Client: The target is a polyketide cyclase from Heyndrickxia: MAHYKFETKWVFDASSSATMDQVWDVLRSHEYEKWWEGVKAKVLESGDESGIGELRESFFKTKLPYTLSFKNRLTALEKPHLIQLEAYGELEGTGTYHISKSNKLIEVIYIWDVITTKHWMNIMAPIMRPMFKWNHDQVMHQGAVGLAKHLNMKLVQG

The starting nanobody, numbered sequentially along its chain, is: EVKLVESGGGLVQPGGSLRLSCAASGSIFEDMAVGWYRQTPGKQRDLVADIGILGRTYYGDSVKGRFTISRDNTKNTVYLQMNSLKPEDTAVYYCYGKLAFGDPYWGQGTQVTVSS

Structure prediction before any mutation:
């Protein structure tokens, strides 16, 4: 088994009204299509009263001719600074959002730790890896722009 | 191209057992999440069970503890062992397979009927 980590950092100027609680609530929500262009989800299984254990199927429309999708389950929720999920099935891994505030800036760090098979690595190694990274960066940039617009923040980095 | 062929459906009494098999053609089976959905007339397909590329399983609440999913990558086959069958398990069971990107592949379905 090999691990590949993808890290994305979003920085927002939230000097007017947006709070870490609001950012956390939007990121925790399964209603991605309201703010994240090309991304939607549906709930397959409800979680507990806090939301832990909620299972979603997420769909990402990419620049490639395919839709990326996978199942993911919320595994840790510590409002307003932590959201963790595990992806199952066709793509396996752990996703973690870290939300923090420094002065007037809200920072979101997303870490995606992908677990791959040997066959997947052999097919994807030299030709497909840059294309997946580029596609990942495009999707994450769209998320940064969408969140900034949704909560009326200025996107500083993302 | 992947083709999925189910077998093992049929009529069974309540409390009985049945084993479904789904054989896949092609060389990409081990890169796919594979599993089973079921559908009753007039309803959407419900996920019954699936098993990921690393062997992690998921079961729907109504079948947890009664059904067991497994895969054999050397035979390109996914299995569903169904125990303690109930009339509400009556449905068409569809095998499916999916890569991380792209649309799922579906079998043609096999009827499971649980009736006295």
């Amino acid at each position: 088994m090999a691990h590949y980590k993808f890290e994305t950092k979003w920085v927002f100027d939230a000097s007017s009204s947006a709070t870490m609680d609001q950012v956390w609530d939007v990121l925790r929500s399964h209603e991605y299509e309201k703010w994240w262009e090309g991304v939607k989800a549906k709930v397959l299984e409800s979680g507990d009263e806090s939301g832990i254990g909620e299972l979603r199927e997420s769909f990402f429309k990419t620049k490639l001719p395919y839709t990326l999708s996978f199942k993911n389950r919320l595994t840790a929720l510590e409002k307003p600074h932590l959201i963790q999920l595990e992806a199952y099935g066709e793509l396996e891994g752990t996703g973690t959002y870290h939300i923090s505030k420094s002065n007037k800036l809200i920072e979101v760090i997303y870490i995606w730790d992908v677990i791959t098979t040997k066959h997947w690595m052999n097919i994807m190694a030299p030709i497909m890896r840059p294309m997946f990274k580029w596609n990942h960066d495009q999707v994450m940039h769209q998320g940064a722009v969408g969140l900034a617009k949704h909560l009326n923040m200025k996107l500083v980095q993302g | 191209e992947v083709k999925l062929v189910e077998s093992g459906g049929g009529l069974v009494q309540p409390g009985g057992s049945l084993r479904l098999s789904c054989a896949a053609s092609g060389s990409i089976f081990e890169d796919m999440a594979v599993g089973w959905y079921r559908q009753t007339p007039g309803k959407q397909r419900d996920l019954v069970a699936d098993i990921g590329i690393l062997g992690r399983t998921y079961y729907g609440d109504s079948v947890k503890g009664r059904f067991t999913i497994s895969r054999d990558n050397t035979k390109n086959t996914v299995y569903l062992q169904m125990n303690s069958l109930k009339p509400e398990d009556t449905a068409v069971y569809y095998c499916y397979g999916k890569l991380a990107f792209g649309d799922p592949y579906w079998g043609q379905g096999t009827q499971v009927t649980v009736s006295s």

Consultant: All structures and binding outcomes discussed here are computed predictions, not measurements.

Client: What does F101L, in the binder's CDR3, do?

Consultant: The predicted effect is about neutral, so the parent sequence stays. Phe101 rests against target Leu68, Trp120 and Phe132, while leucine lies against target Tyr66 and Leu68. In this pose, one set of hydrophobic contacts seems about as useful as the other.

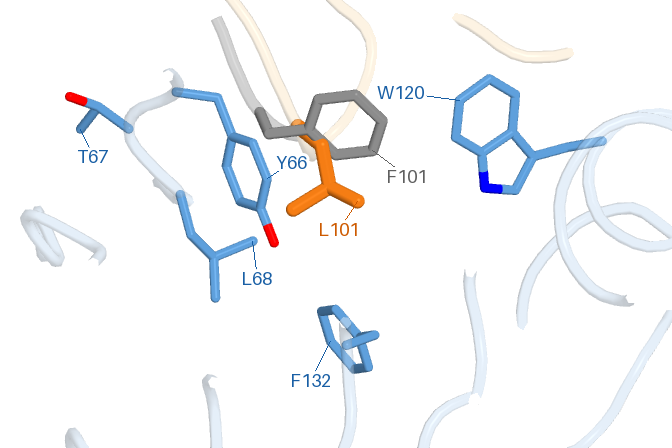
F101L, with the old side chain gray, the new one orange, and target Tyr66, Leu68, Trp120 and Phe132 blue. These views use one predicted model apiece and draw its polar contacts as dashes; the text follows the consensus of the predictions, so the two can differ.

Client: And L54I, in CDR2?

Consultant: Its predicted effect is negative. Leu54 touches target Met1 and Glu92, but the mutant cannot be placed reliably. Isoleucine is equally large but branches nearer the backbone, so shape may be the problem.

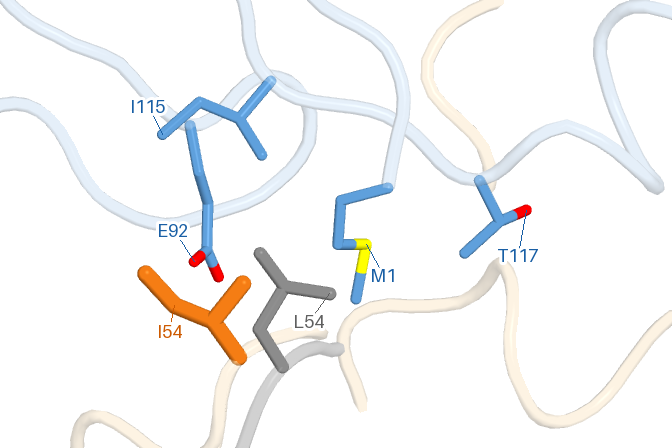
L54I beside target Met1, Glu92, Ile115 and Thr117.

Client: How does G52D fare in the same loop?

Consultant: The prediction is strongly negative. Gly52 only grazes target Gly89 and Glu92, and no dependable pose emerges with aspartate. There may be no room for a side chain, particularly an acid so near the target's glutamate.

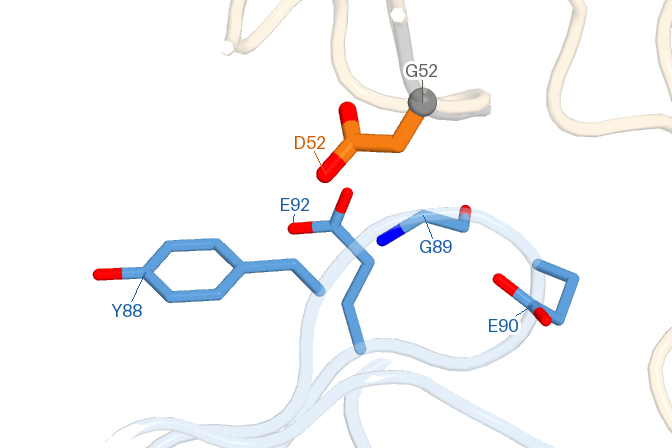
G52D laid onto the parent's pose, with target Tyr88, Gly89, Glu90 and Glu92.

Client: What about G102M, in CDR3?

Consultant: The predicted effect is positive, and this mutant becomes the parent sequence. Gly102 hardly reaches target Tyr66 and Thr67, whereas methionine settles against target Trp120. Covering that aromatic ring with a flexible, nonpolar chain plausibly explains the gain. Elsewhere, binder Asp31 now touches target Thr117, and binder Ile53 reaches target Glu90 and Thr116. In exchange, binder Lys98 loses its hydrogen bond to target Ser69, and binder Ala100 leaves target Glu90.

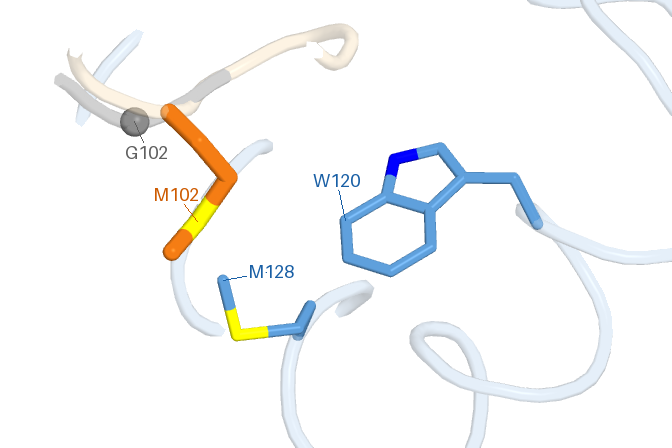
G102M with target Trp120 and Met128, the old binder laid onto the new pose.

Client: What happens with A33K, in CDR1?

Consultant: It has a large negative predicted effect. Ala33 sits against target Gly89 and Glu90, and the mutant has no trustworthy placement. Lysine could in principle pair with that glutamate, but it probably cannot fit where a methyl group does.

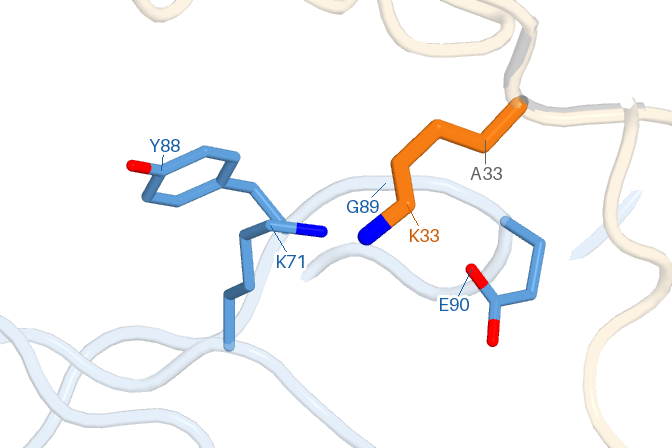
A33K laid onto the parent's pose, with target Lys71, Tyr88, Gly89 and Glu90.

Client: And K98R, in CDR3?

Consultant: That comes out negative in the prediction. Lys98 lies along target Glu90 and forms a salt bridge with it. Arginine still touches Glu90 but bridges to target Glu57 instead, hydrogen bonds to target Ser69, and approaches the positive charge of target Lys71. That repulsion and the lost pairing may outweigh the new bonds.

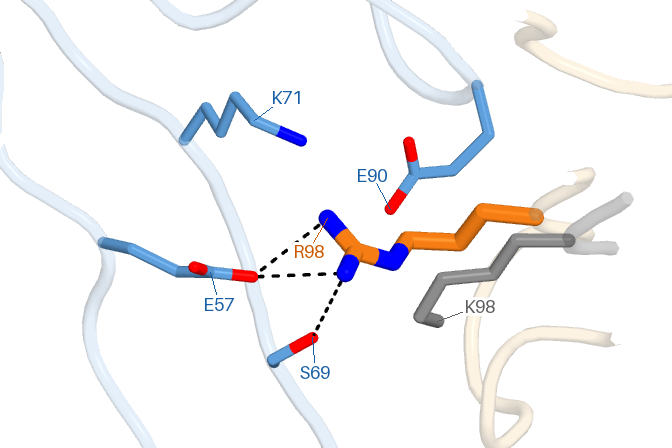
K98R among target Glu57, Ser69, Lys71 and Glu90.

Client: How about A100K, also in CDR3?

Consultant: The predicted effect is strongly negative. Ala100 nestles against target Leu91 and makes a backbone hydrogen bond with target Trp120. With lysine the binding mode becomes uncertain, perhaps because a long, charged chain suits this close, nonpolar spot poorly.

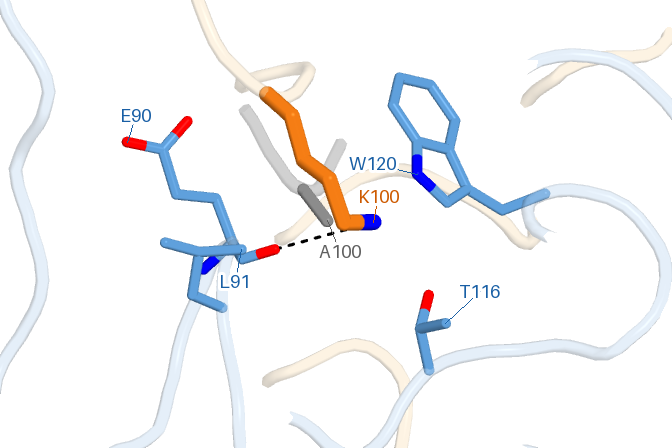
A100K with target Glu90, Leu91, Thr116 and Trp120.

Client: What does D50W do in CDR2?

Consultant: A strongly negative effect is predicted. Asp50 forms a salt bridge with target Lys71, and the mutant finds no convincing pose. Tryptophan removes the complementary charge and adds considerable bulk, and either could be responsible.

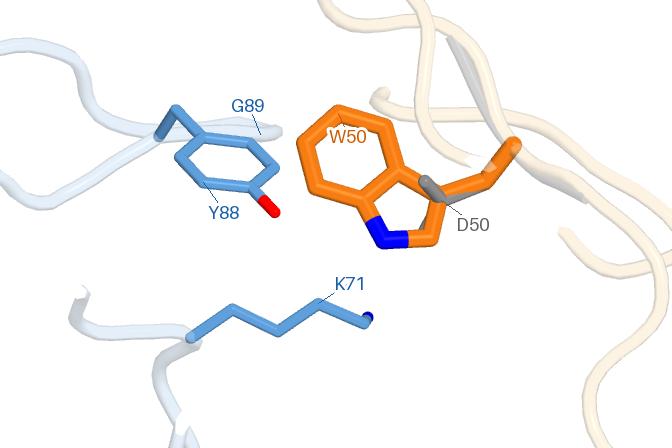
D50W laid onto the parent's pose, with target Lys71, Tyr88 and Gly89.

Client: And Y58L, at the other end of CDR2?

Consultant: Here the predicted effect is positive, so Y58L joins G102M in the parent sequence. Tyr58 contacts target Glu45 and Leu55. Leucine keeps Leu55 and trades Glu45 for target Lys71 and Tyr88. The binder's framework also engages: its Tyr37 hydrogen bonds to target Glu57 and Lys71, and its Arg45 gains a backbone hydrogen bond with target Lys42. The smaller hydrophobic side chain may let this face sit closer.

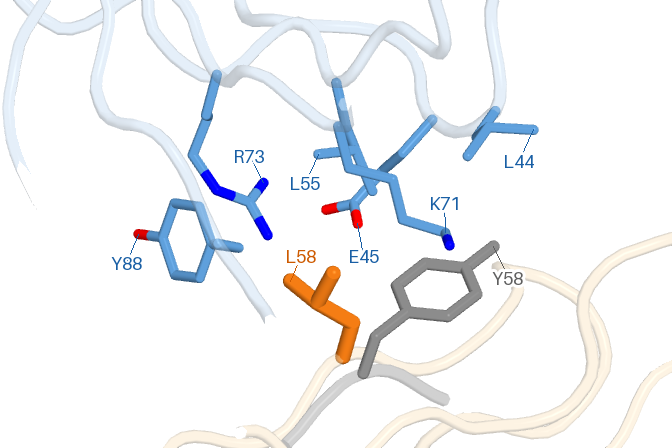
Y58L with target Glu45, Leu55, Lys71 and Tyr88.

Client: What is the outcome for F101V, back in CDR3?

Consultant: It is predicted to be strongly negative. In the current parent sequence, Phe101 sits among target Tyr4, Leu91, Trp112 and Phe132, a largely aromatic cluster. The mutant cannot be positioned with confidence, and valine is probably too short to fill that space.

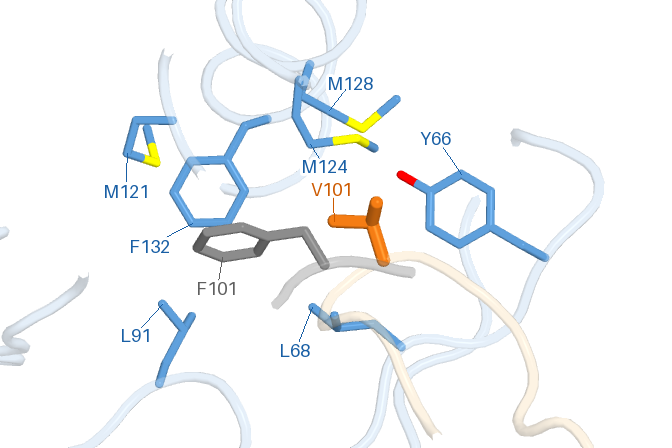
F101V with target Tyr66, Leu68, Leu91, Met124 and Phe132.

Client: How does D31V, in CDR1, compare with the parent sequence?

Consultant: Its predicted effect is negative by a wide margin. Asp31 hydrogen bonds to target Thr117 and His119 and touches target Trp120. Valine offers only nonpolar contact, with target Trp120 and Ile123. Binder Ile53 and Leu54 gain backbone hydrogen bonds with target Glu92, but the framework bonds to target Glu57 and Lys42 disappear. The new contacts apparently cannot replace aspartate's polar anchoring.

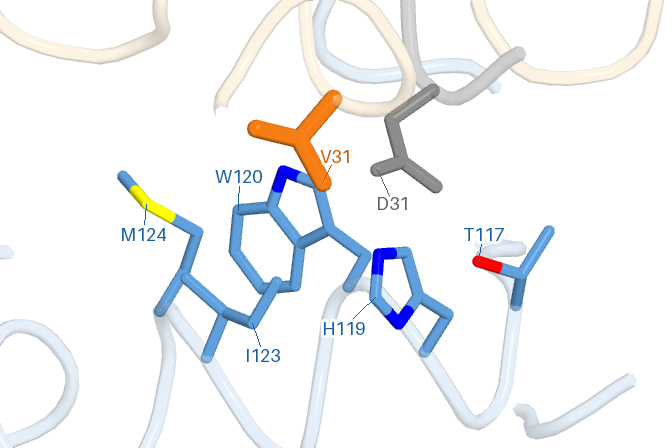
D31V with target Thr117, His119, Trp120 and Ile123.

Client: What does G52R do in CDR2?

Consultant: Its predicted effect is strongly negative. Gly52 brushes target Gly89 and Glu92, and arginine leaves the pose unresolved, even though its charge could complement that glutamate. Since aspartate and arginine both fare badly here, lack of space is a likelier cause than the sign of the charge.

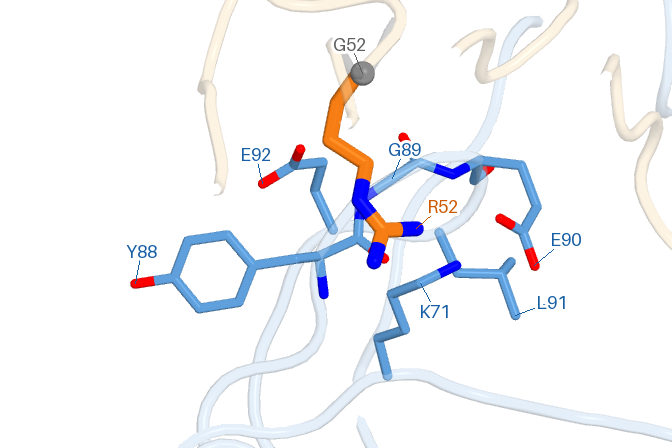
G52R laid onto the parent's pose, with target Tyr88, Gly89, Glu90 and Glu92.

Client: What about L99Y, in CDR3?

Consultant: The computed effect is large and negative. Leu99 leans on target Trp120, and tyrosine keeps that contact while adding target Ile123, so the local contacts don't explain the result. The cost may lie farther away: despite some new contacts, the framework bonds to target Glu57 and Lys42 are lost, and binder Arg56 moves its hydrogen bond from the backbone of target Ala87 to target Tyr88.

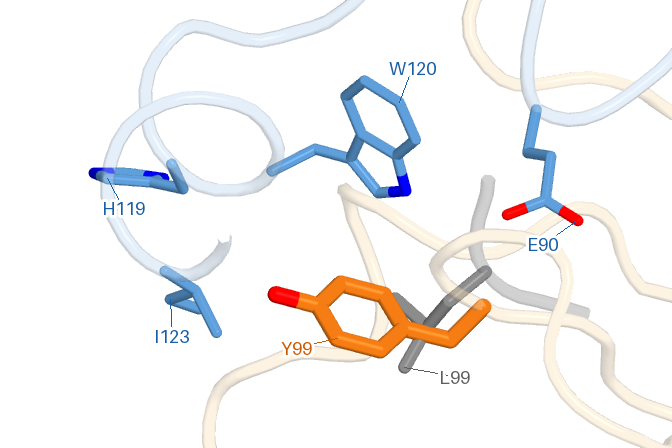
L99Y with target Glu90, His119, Trp120 and Ile123.

Client: And F101L, on the current parent sequence?

Consultant: This time the predicted effect is negative. Leucine keeps target Phe132 and finds target Met124, but gives up target Tyr4, Leu91 and Trp112. The same mutation is about neutral in the starting design, where phenylalanine does not reach those three residues. The ring seems to matter more once it is seated in that cluster, so a mutation's effect can depend on its background.

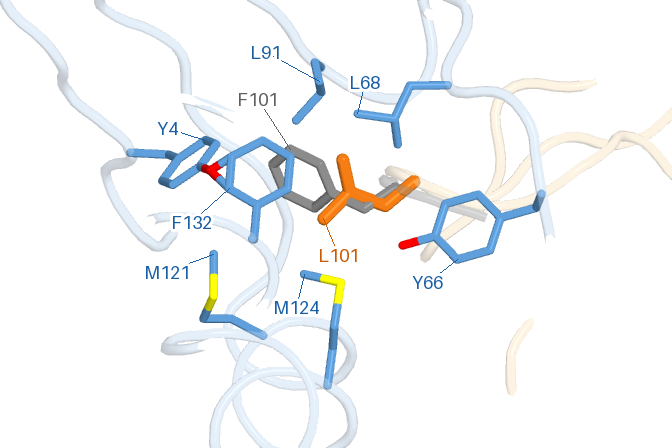
F101L with target Tyr4, Leu91, Met124 and Phe132.

Client: What happens with D31R, in CDR1?

Consultant: The prediction is strongly negative. Arginine touches target His119 but loses aspartate's hydrogen bonds to it and to target Thr117. Binder Lys98 also lets go of target Ser69, and binder Leu99 of target Trp120, although binder Phe101 gains a backbone hydrogen bond with target Tyr66. Together with D31V, this suggests a need for a short hydrogen bond acceptor.

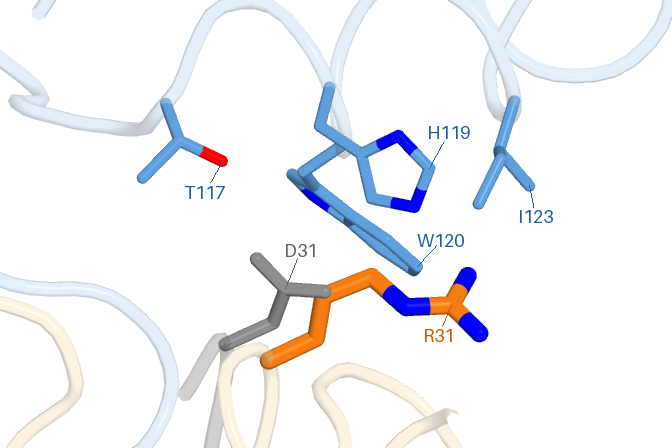
D31R with target Thr117, His119, Trp120 and Ile123.

Client: How does D103E fare, in CDR3?

Consultant: The predicted effect is positive, and the mutation enters the parent sequence. Glutamate keeps aspartate's contact with target Tyr66 and adds a hydrogen bond to the backbone of target Thr67, probably through its extra reach.

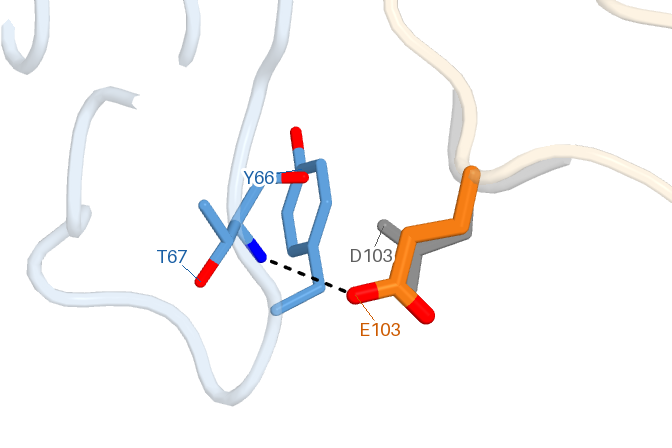
D103E with target Tyr66 and Thr67.

Client: Which design is best overall?

Consultant: The one carrying Y58L, G102M and D103E. Its predicted improvement over the start is large, though confidence in its interface is moderate. Its sequence is: EVKLVESGGGLVQPGGSLRLSCAASGSIFEDMAVGWYRQTPGKQRDLVADIGILGRTLYGDSVKGRFTISRDNTKNTVYLQMNSLKPEDTAVYYCYGKLAFMEPYWGQGTQVTVSS

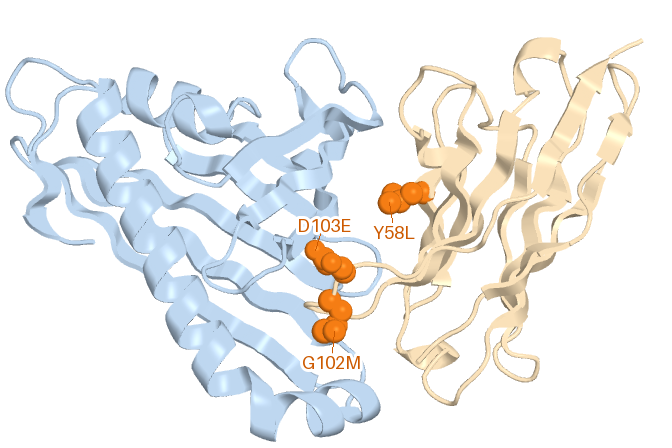
The final complex, target pale blue and binder pale orange, with the mutated side chains as orange spheres.

Client: What does this target want from a binder?

Consultant: The predictions favor a hydrophobic stretch in CDR3, with Phe101 in the target's aromatic cluster and binder Leu99 and Met102 against target Trp120, plus a compact Leu58 in CDR2. They also favor well-matched polar partners: binder Asp31 for target Thr117 and His119, Asp50 for target Lys71, Lys98 for target Glu90, and Glu103 for the backbone of target Thr67. They disfavor charged replacements for the binder's small Ala33, Gly52 and Ala100, shrinking Phe101, enlarging Leu99 to tyrosine, and even the conservative swaps L54I and K98R.